A surface that mixes charged, polar and greasy side chains asks a binder to cover the nonpolar patches without stranding the polar groups beside them. This site, a helix and nearby loops, does just that, setting isoleucine and tyrosines among basic residues, an asparagine and a glutamate. It belongs to a winged helix-turn-helix transcriptional regulator from a Candidatus Aenigmatarchaeota archaeon.

Target sequence: MVRRLKDNGKKEKIIAVLEKHPEGLTMKEIAKAIGMHRINVSKYIYELIGAGIVKERTIGSAKLCYLKKVKEDG

Starting minibinder, 71 residues: SNEKPSKEDIEDLKEFLEELKERIKKAKSKKERRKILKILNIFKQEVEDDKDYKKQPDIVEMLKKLIKMAQ

The two are predicted to dock like this:
């Protein structure tokens, strides 16, 4: 059994929030949206980055998390 | 802010740190150990900078111990 199924759907909640925000959210914004401590959000975000589901990009002083998109024809 | 980690948040982070400990023990290359060390240093700084998490002595001590193991 992969660990993400045992995380009580927390990764799925993060993915759902990021789907609503294709521009990206900071970990603090994600934490507020799902009611989880920011440090715990960062743990799940790093797991999702490792799985190839989420990307993180630093823009100025902000680190934005967003869903990695399948290549799209525009 | 007013964000206090819940009991579930604390236990979840402890489980994550235990998983990193096992990865350090199983690491076969300096590259893998450095990758784990980078993760640990990120979380150590985040925990020590957080007014609520820095008050969790188990988490703080686990991070210090794991960083020494990964070096």
């Amino acid at each position: 059994m992969v660990r993400r199924l045992k995380d009580n759907g927390k990764k799925e909640k993060i993915i759902a929030v990021l789907e609503k925000h294709p521009e990206g959210l900071t970990m603090k914004e994600i934490a507020k949206a799902i009611g989880m401590h920011r440090i715990n959000v960062s743990k799940y975000i790093y797991e999702l980055i490792g799985a190839g589901i989420v990307k993180e990009r630093t823009i100025g002083s902000a680190k934005l998390c967003y869903l990695k998109k399948v290549k799209e024809d525009g | 802010s007013n964000e206090k980690p819940s009991k579930e948040d604390i236990e979840d982070l402890k489980e994550f740190l235990e998983e990193l400990k096992e990865r350090i023990k199983k690491a076969k290359s300096k590259k893998e150990r450095r990758k784990i060390l980078k993760i640990l240093n990120i979380f150590k700084q985040e925990v020590e900078d957080d007014k609520d998490y820095k008050k969790q002595p188990d988490i703080v001590e686990m991070l210090k111990k794991l960083i020494k193991m990964a070096q």

All structures and all shifts in binding described here are computed, and none has been checked by experiment. Each variant is built on the running best, initially the starting design, and every change is in the binder.

## Variant 1

Changing D to N at position 12 and Y to R at position 53 puts the design far behind in the prediction. Binder D12 had a salt bridge to target K43 and a hydrogen bond to Y44, while binder Y53 lay against target H37 and I39 and hydrogen-bonded to N40. The variant cannot be placed reliably on the target; losing either the charge or the ring could be responsible.

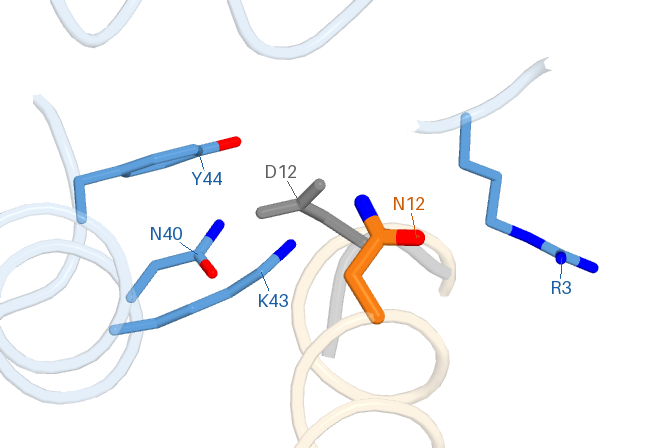
D to N at position 12, with the old side chain gray, the new one orange, and target N40, K43 and Y44 blue. These views use one predicted model apiece and draw its polar contacts as dashes; some don't hold up in repeat predictions, and the text doesn't count them.

## Variant 2

With D to V at position 9 and E to Q at position 19, the variant comes out far behind in the prediction. Binder D9 rested on target N40 and shared a backbone hydrogen bond with it, and binder E19 sat near the like-charged target E47. No dependable complex emerges. Neutralizing E19 should ease repulsion, so suspicion falls on valine, a poor helix former.

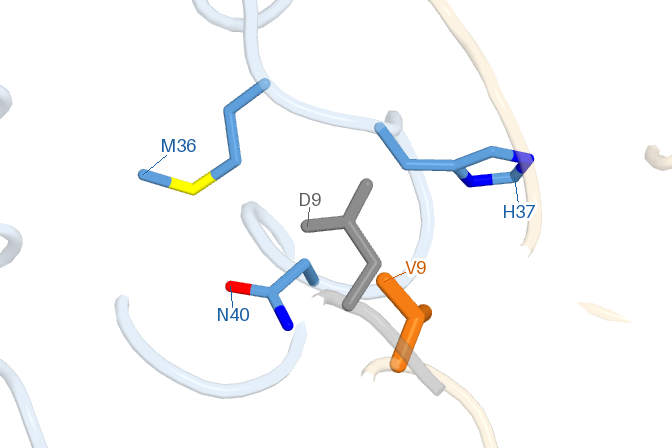
D to V at position 9, near target M36, H37 and N40.

## Variant 3

P to Q at position 5, D to W at position 50 and Y to N at position 53 together fall far behind in the prediction. All three original loop residues touched target H37, and binder D50 also formed a salt bridge with target R38. The new arrangement is uncertain, plausibly because several supports on one patch change at once.

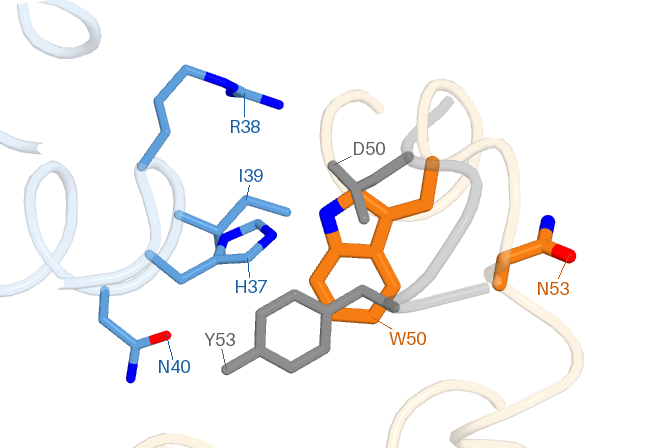
D to W at position 50 and Y to N at position 53, overlaid on the earlier design's pose beside target H37, R38, I39 and N40.

## Variant 4

The changes E to L at position 3, E to Y at position 19 and E to D at position 46 come out about level in the prediction. Binder L3 meets target G35 where E3 only grazed target H37, and binder Y19 sheds the like-charge pairing without finding a partner. Binder D46 stays on target I39 and adds a salt bridge to R38, but binder D12 loses its packing against target K43. Gains and losses may cancel, and nothing is carried forward.

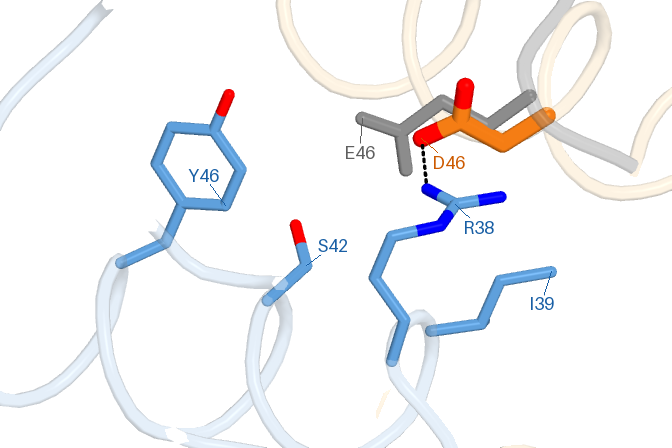
E to D at position 46, near target R38, I39, S42 and Y46.

## Variant 5

Combining K to A at position 4, P to W at position 5 and E to D at position 46 leaves the variant far behind in the prediction, with no trustworthy placement. Binder K4 brushed target H37, and binder P5 sat against it. Since D46 is tolerated in variant 4, the likelier cause is this loop, where a bulky ring replaces a compact, rigid one.

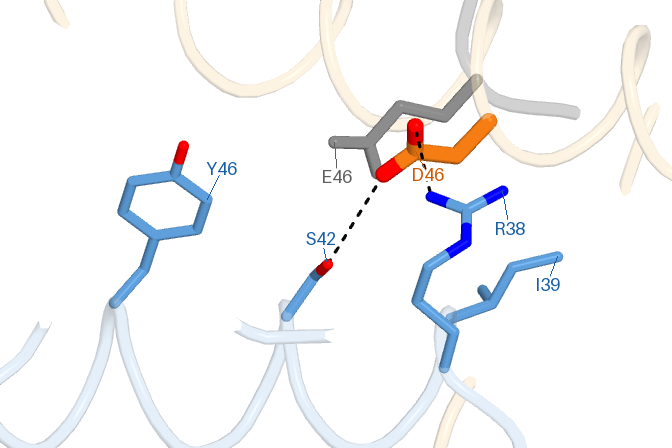
E to D at position 46, with target R38, I39, S42 and Y46.

## Variant 6

P to I at position 5, F to E at position 16 and V to M at position 47 come out far behind in the prediction. The original residues lay against target H37, K43 and I39, respectively, and the new contacts cannot be assigned. Glutamate might seem a natural partner for lysine, but lysine also has a long hydrocarbon stem, which a ring may cover better.

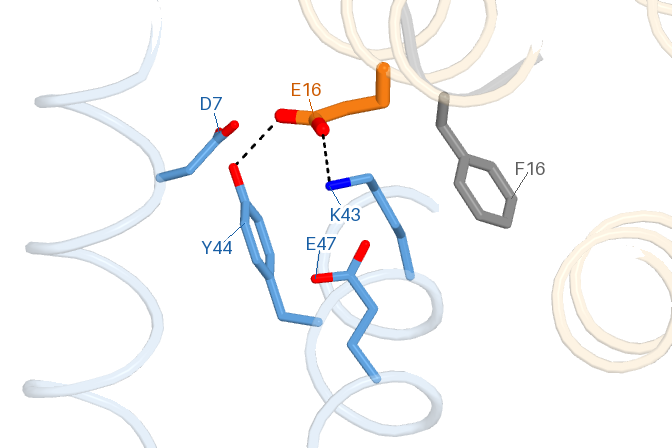
F to E at position 16, near target K43, Y44 and E47.

## Variant 7

After D to E at position 9 and Y to A at position 53, the prediction puts the design far behind and settles on no clear complex. The first change lengthens the acid beside target N40, while the second deletes the ring that reached target H37, I39 and N40. Ring loss is the more drastic chemistry, though this pair does not isolate it.

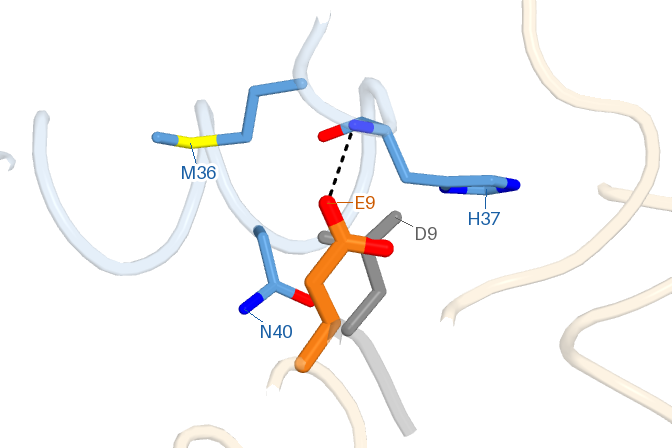
D to E at position 9, near target M36, H37 and N40.

## Variant 8

The variant with K to L at position 4 and D to H at position 9 lands far behind in the prediction, its binding geometry unresolved. Binder K4 hardly reached target H37, whereas binder D9 was seated on target N40. A largely neutral ring may suit that polar spot less well than an acid.

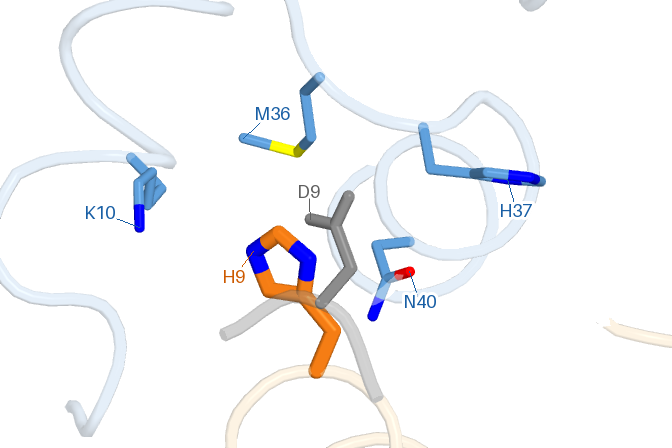
D to H at position 9, near target K10, H37 and N40.

## Variant 9

F to Y at position 43 and D to Y at position 50 send the design far behind in the prediction. Binder F43 nestled among target I39, S42, K43 and Y46, where an added hydroxyl might lack room or a partner. Binder position 50 also loses the charge that paired with target R38. Without a reliable model of the complex, both explanations stay open.

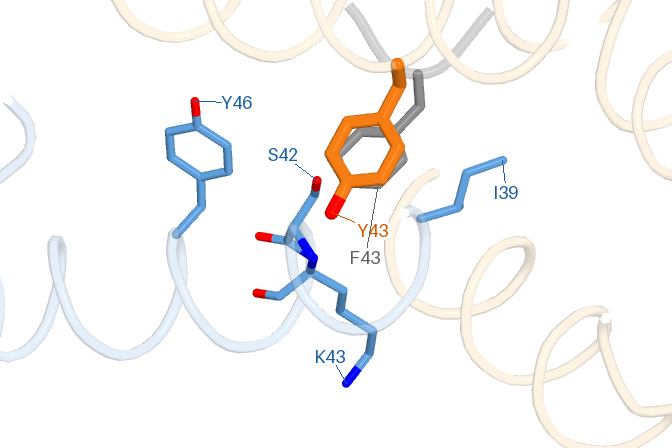
F to Y at position 43, among target I39, S42, K43 and Y46.

## Variant 10

Pairing D to N at position 12 with E to R at position 46 comes out behind in the prediction. Binder N12 touches target K6 and hydrogen-bonds to K43, but gives up the salt bridge and the bond to target Y44. Binder R46 only skims target M27, I39 and S42, where the glutamate had rested on I39. Both changes remove negative charge, which probably suits this rather basic surface poorly.

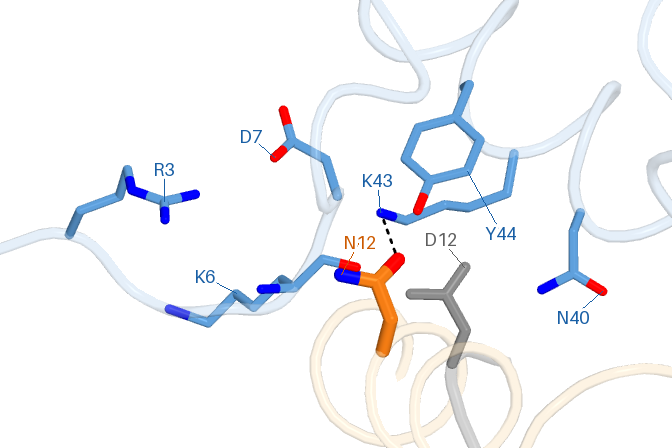
D to N at position 12, near target K6, K43 and Y44.

## Variant 11

With E to D at position 19 and P to K at position 57, the variant comes out ahead in the prediction and becomes the running best. The shorter binder D19 no longer sits close to target E47 and lightly touches R3, suggesting relief from repulsion. Binder position 57 has no lasting target contact before or after, so contacts cannot explain any contribution there. Elsewhere, binder D9 gains packing against target H37, and binder D12 loses packing against target K43.

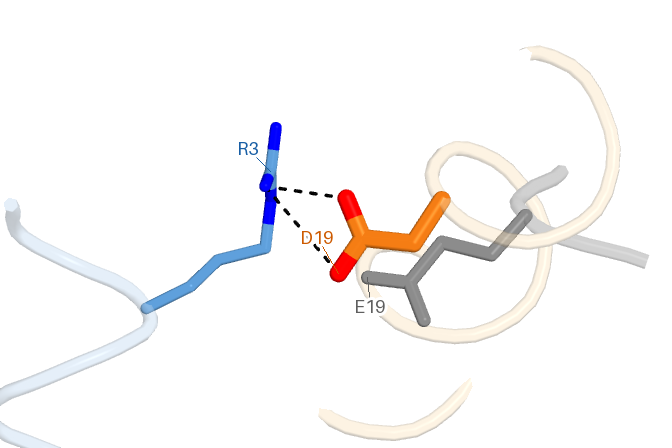
E to D at position 19, with target R3.

## Variant 12

E to Y at position 3, F to I at position 43 and V to I at position 47 fall far behind in the prediction. Binder Y3 trades a backbone hydrogen bond with target H37 for contact with G35 and M36, and binder position 47 stays on target I39. Binder F43 had spanned target I39, K43 and Y46, but isoleucine reaches only Y46. That shrunken coverage is a likely cost.

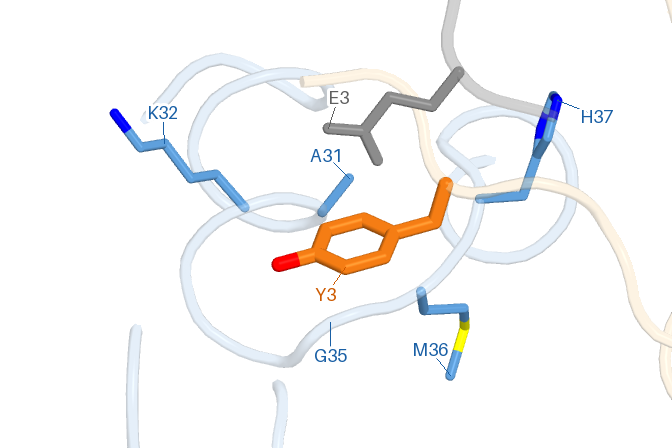
E to Y at position 3, near target G35, M36 and H37.

## Variant 13

Changing E to K at position 3, D to P at position 12 and I to V at position 42 puts the variant far behind in the prediction. Binder positions 3 and 42 keep their contacts with target H37 and Y46, respectively. Binder P12 touches target K43 but supplies neither the salt bridge nor the hydrogen bond to Y44. Lacking a backbone NH, proline may also distort the binder's first helix.

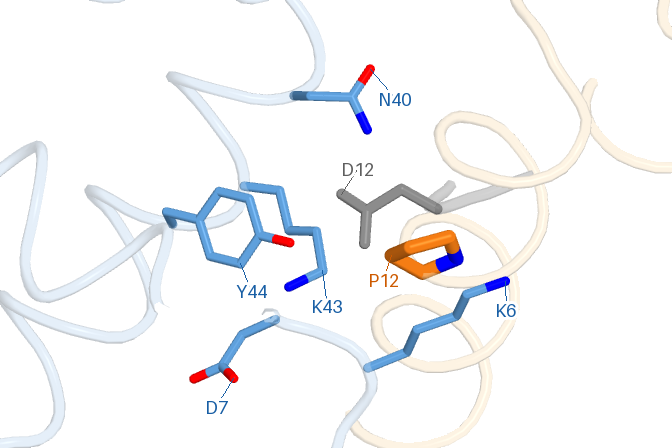
D to P at position 12, near target N40, K43 and Y44.

## Variant 14

For V to I at position 47 and Y to Q at position 53, the predicted result is far behind, with no convincing placement. Both original residues lay against target I39. Glutamine can hydrogen-bond but lacks tyrosine's flat face, which may matter, although binder I47 also appears in variant 12 and cannot be cleared.

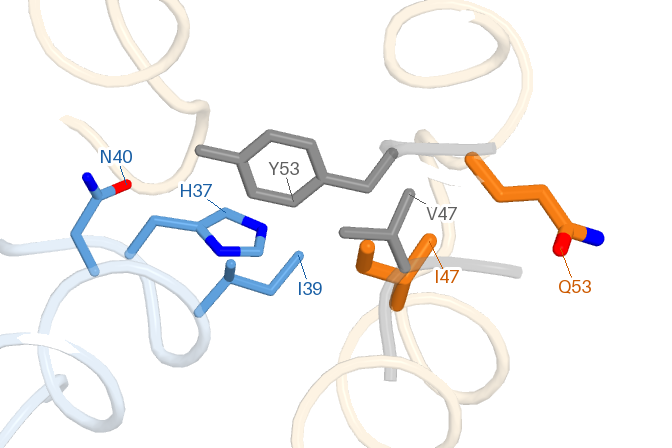
Y to Q at position 53 and V to I at position 47, near target H37, I39 and N40.

## Variant 15

K to P at position 4 and F to W at position 16 come out ahead in the prediction, and both are carried forward. Binder position 4 still only grazes target H37. Where binder F16 covered target K43, the larger W16 extends across K43, Y46 and E47, a plausible source of the gain. Elsewhere, binder L13 settles against target N40 and K43, and binder D52 hydrogen-bonds to target H37. Binder E3 and D9 lose their bonds to that histidine, and binder E8 its salt bridge to target K10.

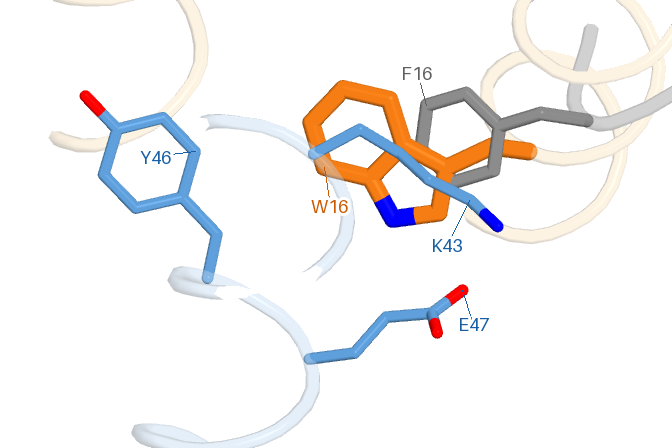
F to W at position 16, near target K43, Y46 and E47.

## Variant 16

Making I to F at position 39 and E to Y at position 46 drops the design far behind in the prediction. In the running best, binder E46 hydrogen-bonds to target S42 and Y46; its replacement merely brushes target I39 and S42. Binder position 39 keeps touching target Y46, but binder F43 loses that contact. Broken hydrogen bonds and crowding among rings could both contribute.

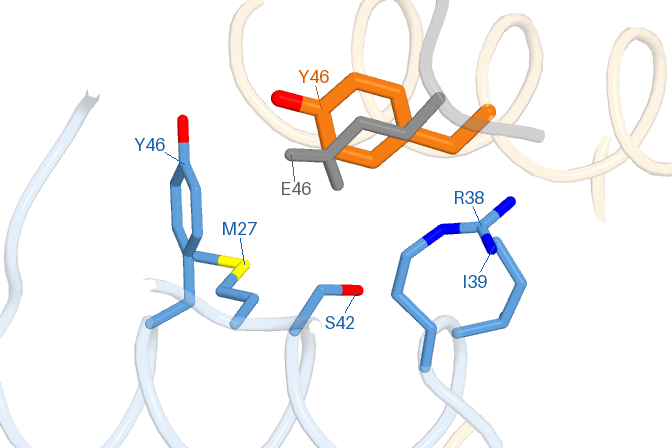
E to Y at position 46, near target I39, S42 and Y46.

## Variant 17

D to E at position 9, I to L at position 39 and D to Y at position 52 move the design ahead in the prediction, and all are kept. Binder E9 retains target N40 and hydrogen-bonds to the backbone of H37, perhaps helped by its extra length. Binder L39 stays on target Y46, while binder Y52 gives up the bond to target H37 and finds no steady partner. Target E47 gains a hydrogen bond from binder W16 and a salt bridge from binder R23, although the tryptophan leaves target Y46. No single change can be credited.

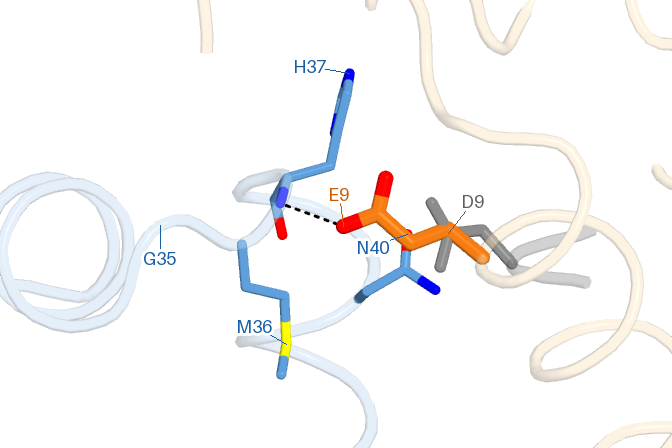
D to E at position 9, with target G35, M36, H37 and N40.

## What the target asks of a binder

Variant 17 is the overall best, far ahead of the starting design in the prediction. It carries P4, E9, W16, D19, L39, Y52 and K57.

Final sequence: SNEPPSKEEIEDLKEWLEDLKERIKKAKSKKERRKILKLLNIFKQEVEDDKYYKKQKDIVEMLKKLIKMAQ

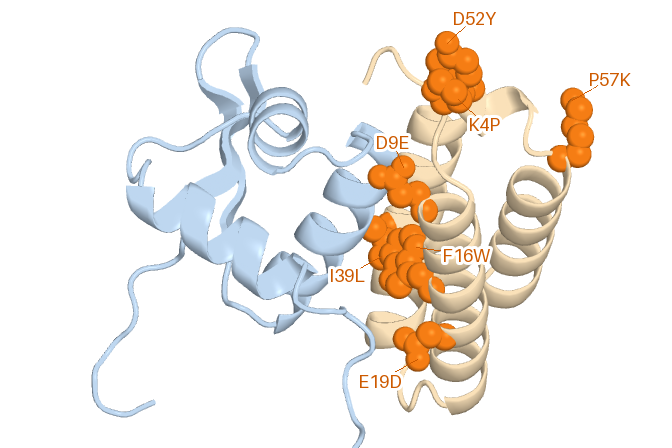
The final complex, with the target pale blue, the binder pale orange, and side chains that differ from the start as orange spheres.

The predictions favor aromatic faces bordered by well-placed polar groups. Binder F43 covers target I39, K43 and Y46; binder W16 covers target K43 and E47; and binder Y53 covers target H37 and I39 while bonding to N40. Smaller nonpolar residues at binder positions 5, 13 and 39 fill in around them, and binder D50 rests on target I39. Acids are favored at binder position 9 for target H37 and N40, at 12 for target K43 and Y44, and at 46 for target S42 and Y46. Target E47 appears to prefer a positive neighbor, binder R23, to a long acid at binder position 19.

Because the changes come in groups, the cautions are inferences. The predictions argue against replacing the binder's rings at 43 and 53, putting an acid at 16, removing the acids at 9, 12, 46 and 50, or giving up the proline at 5.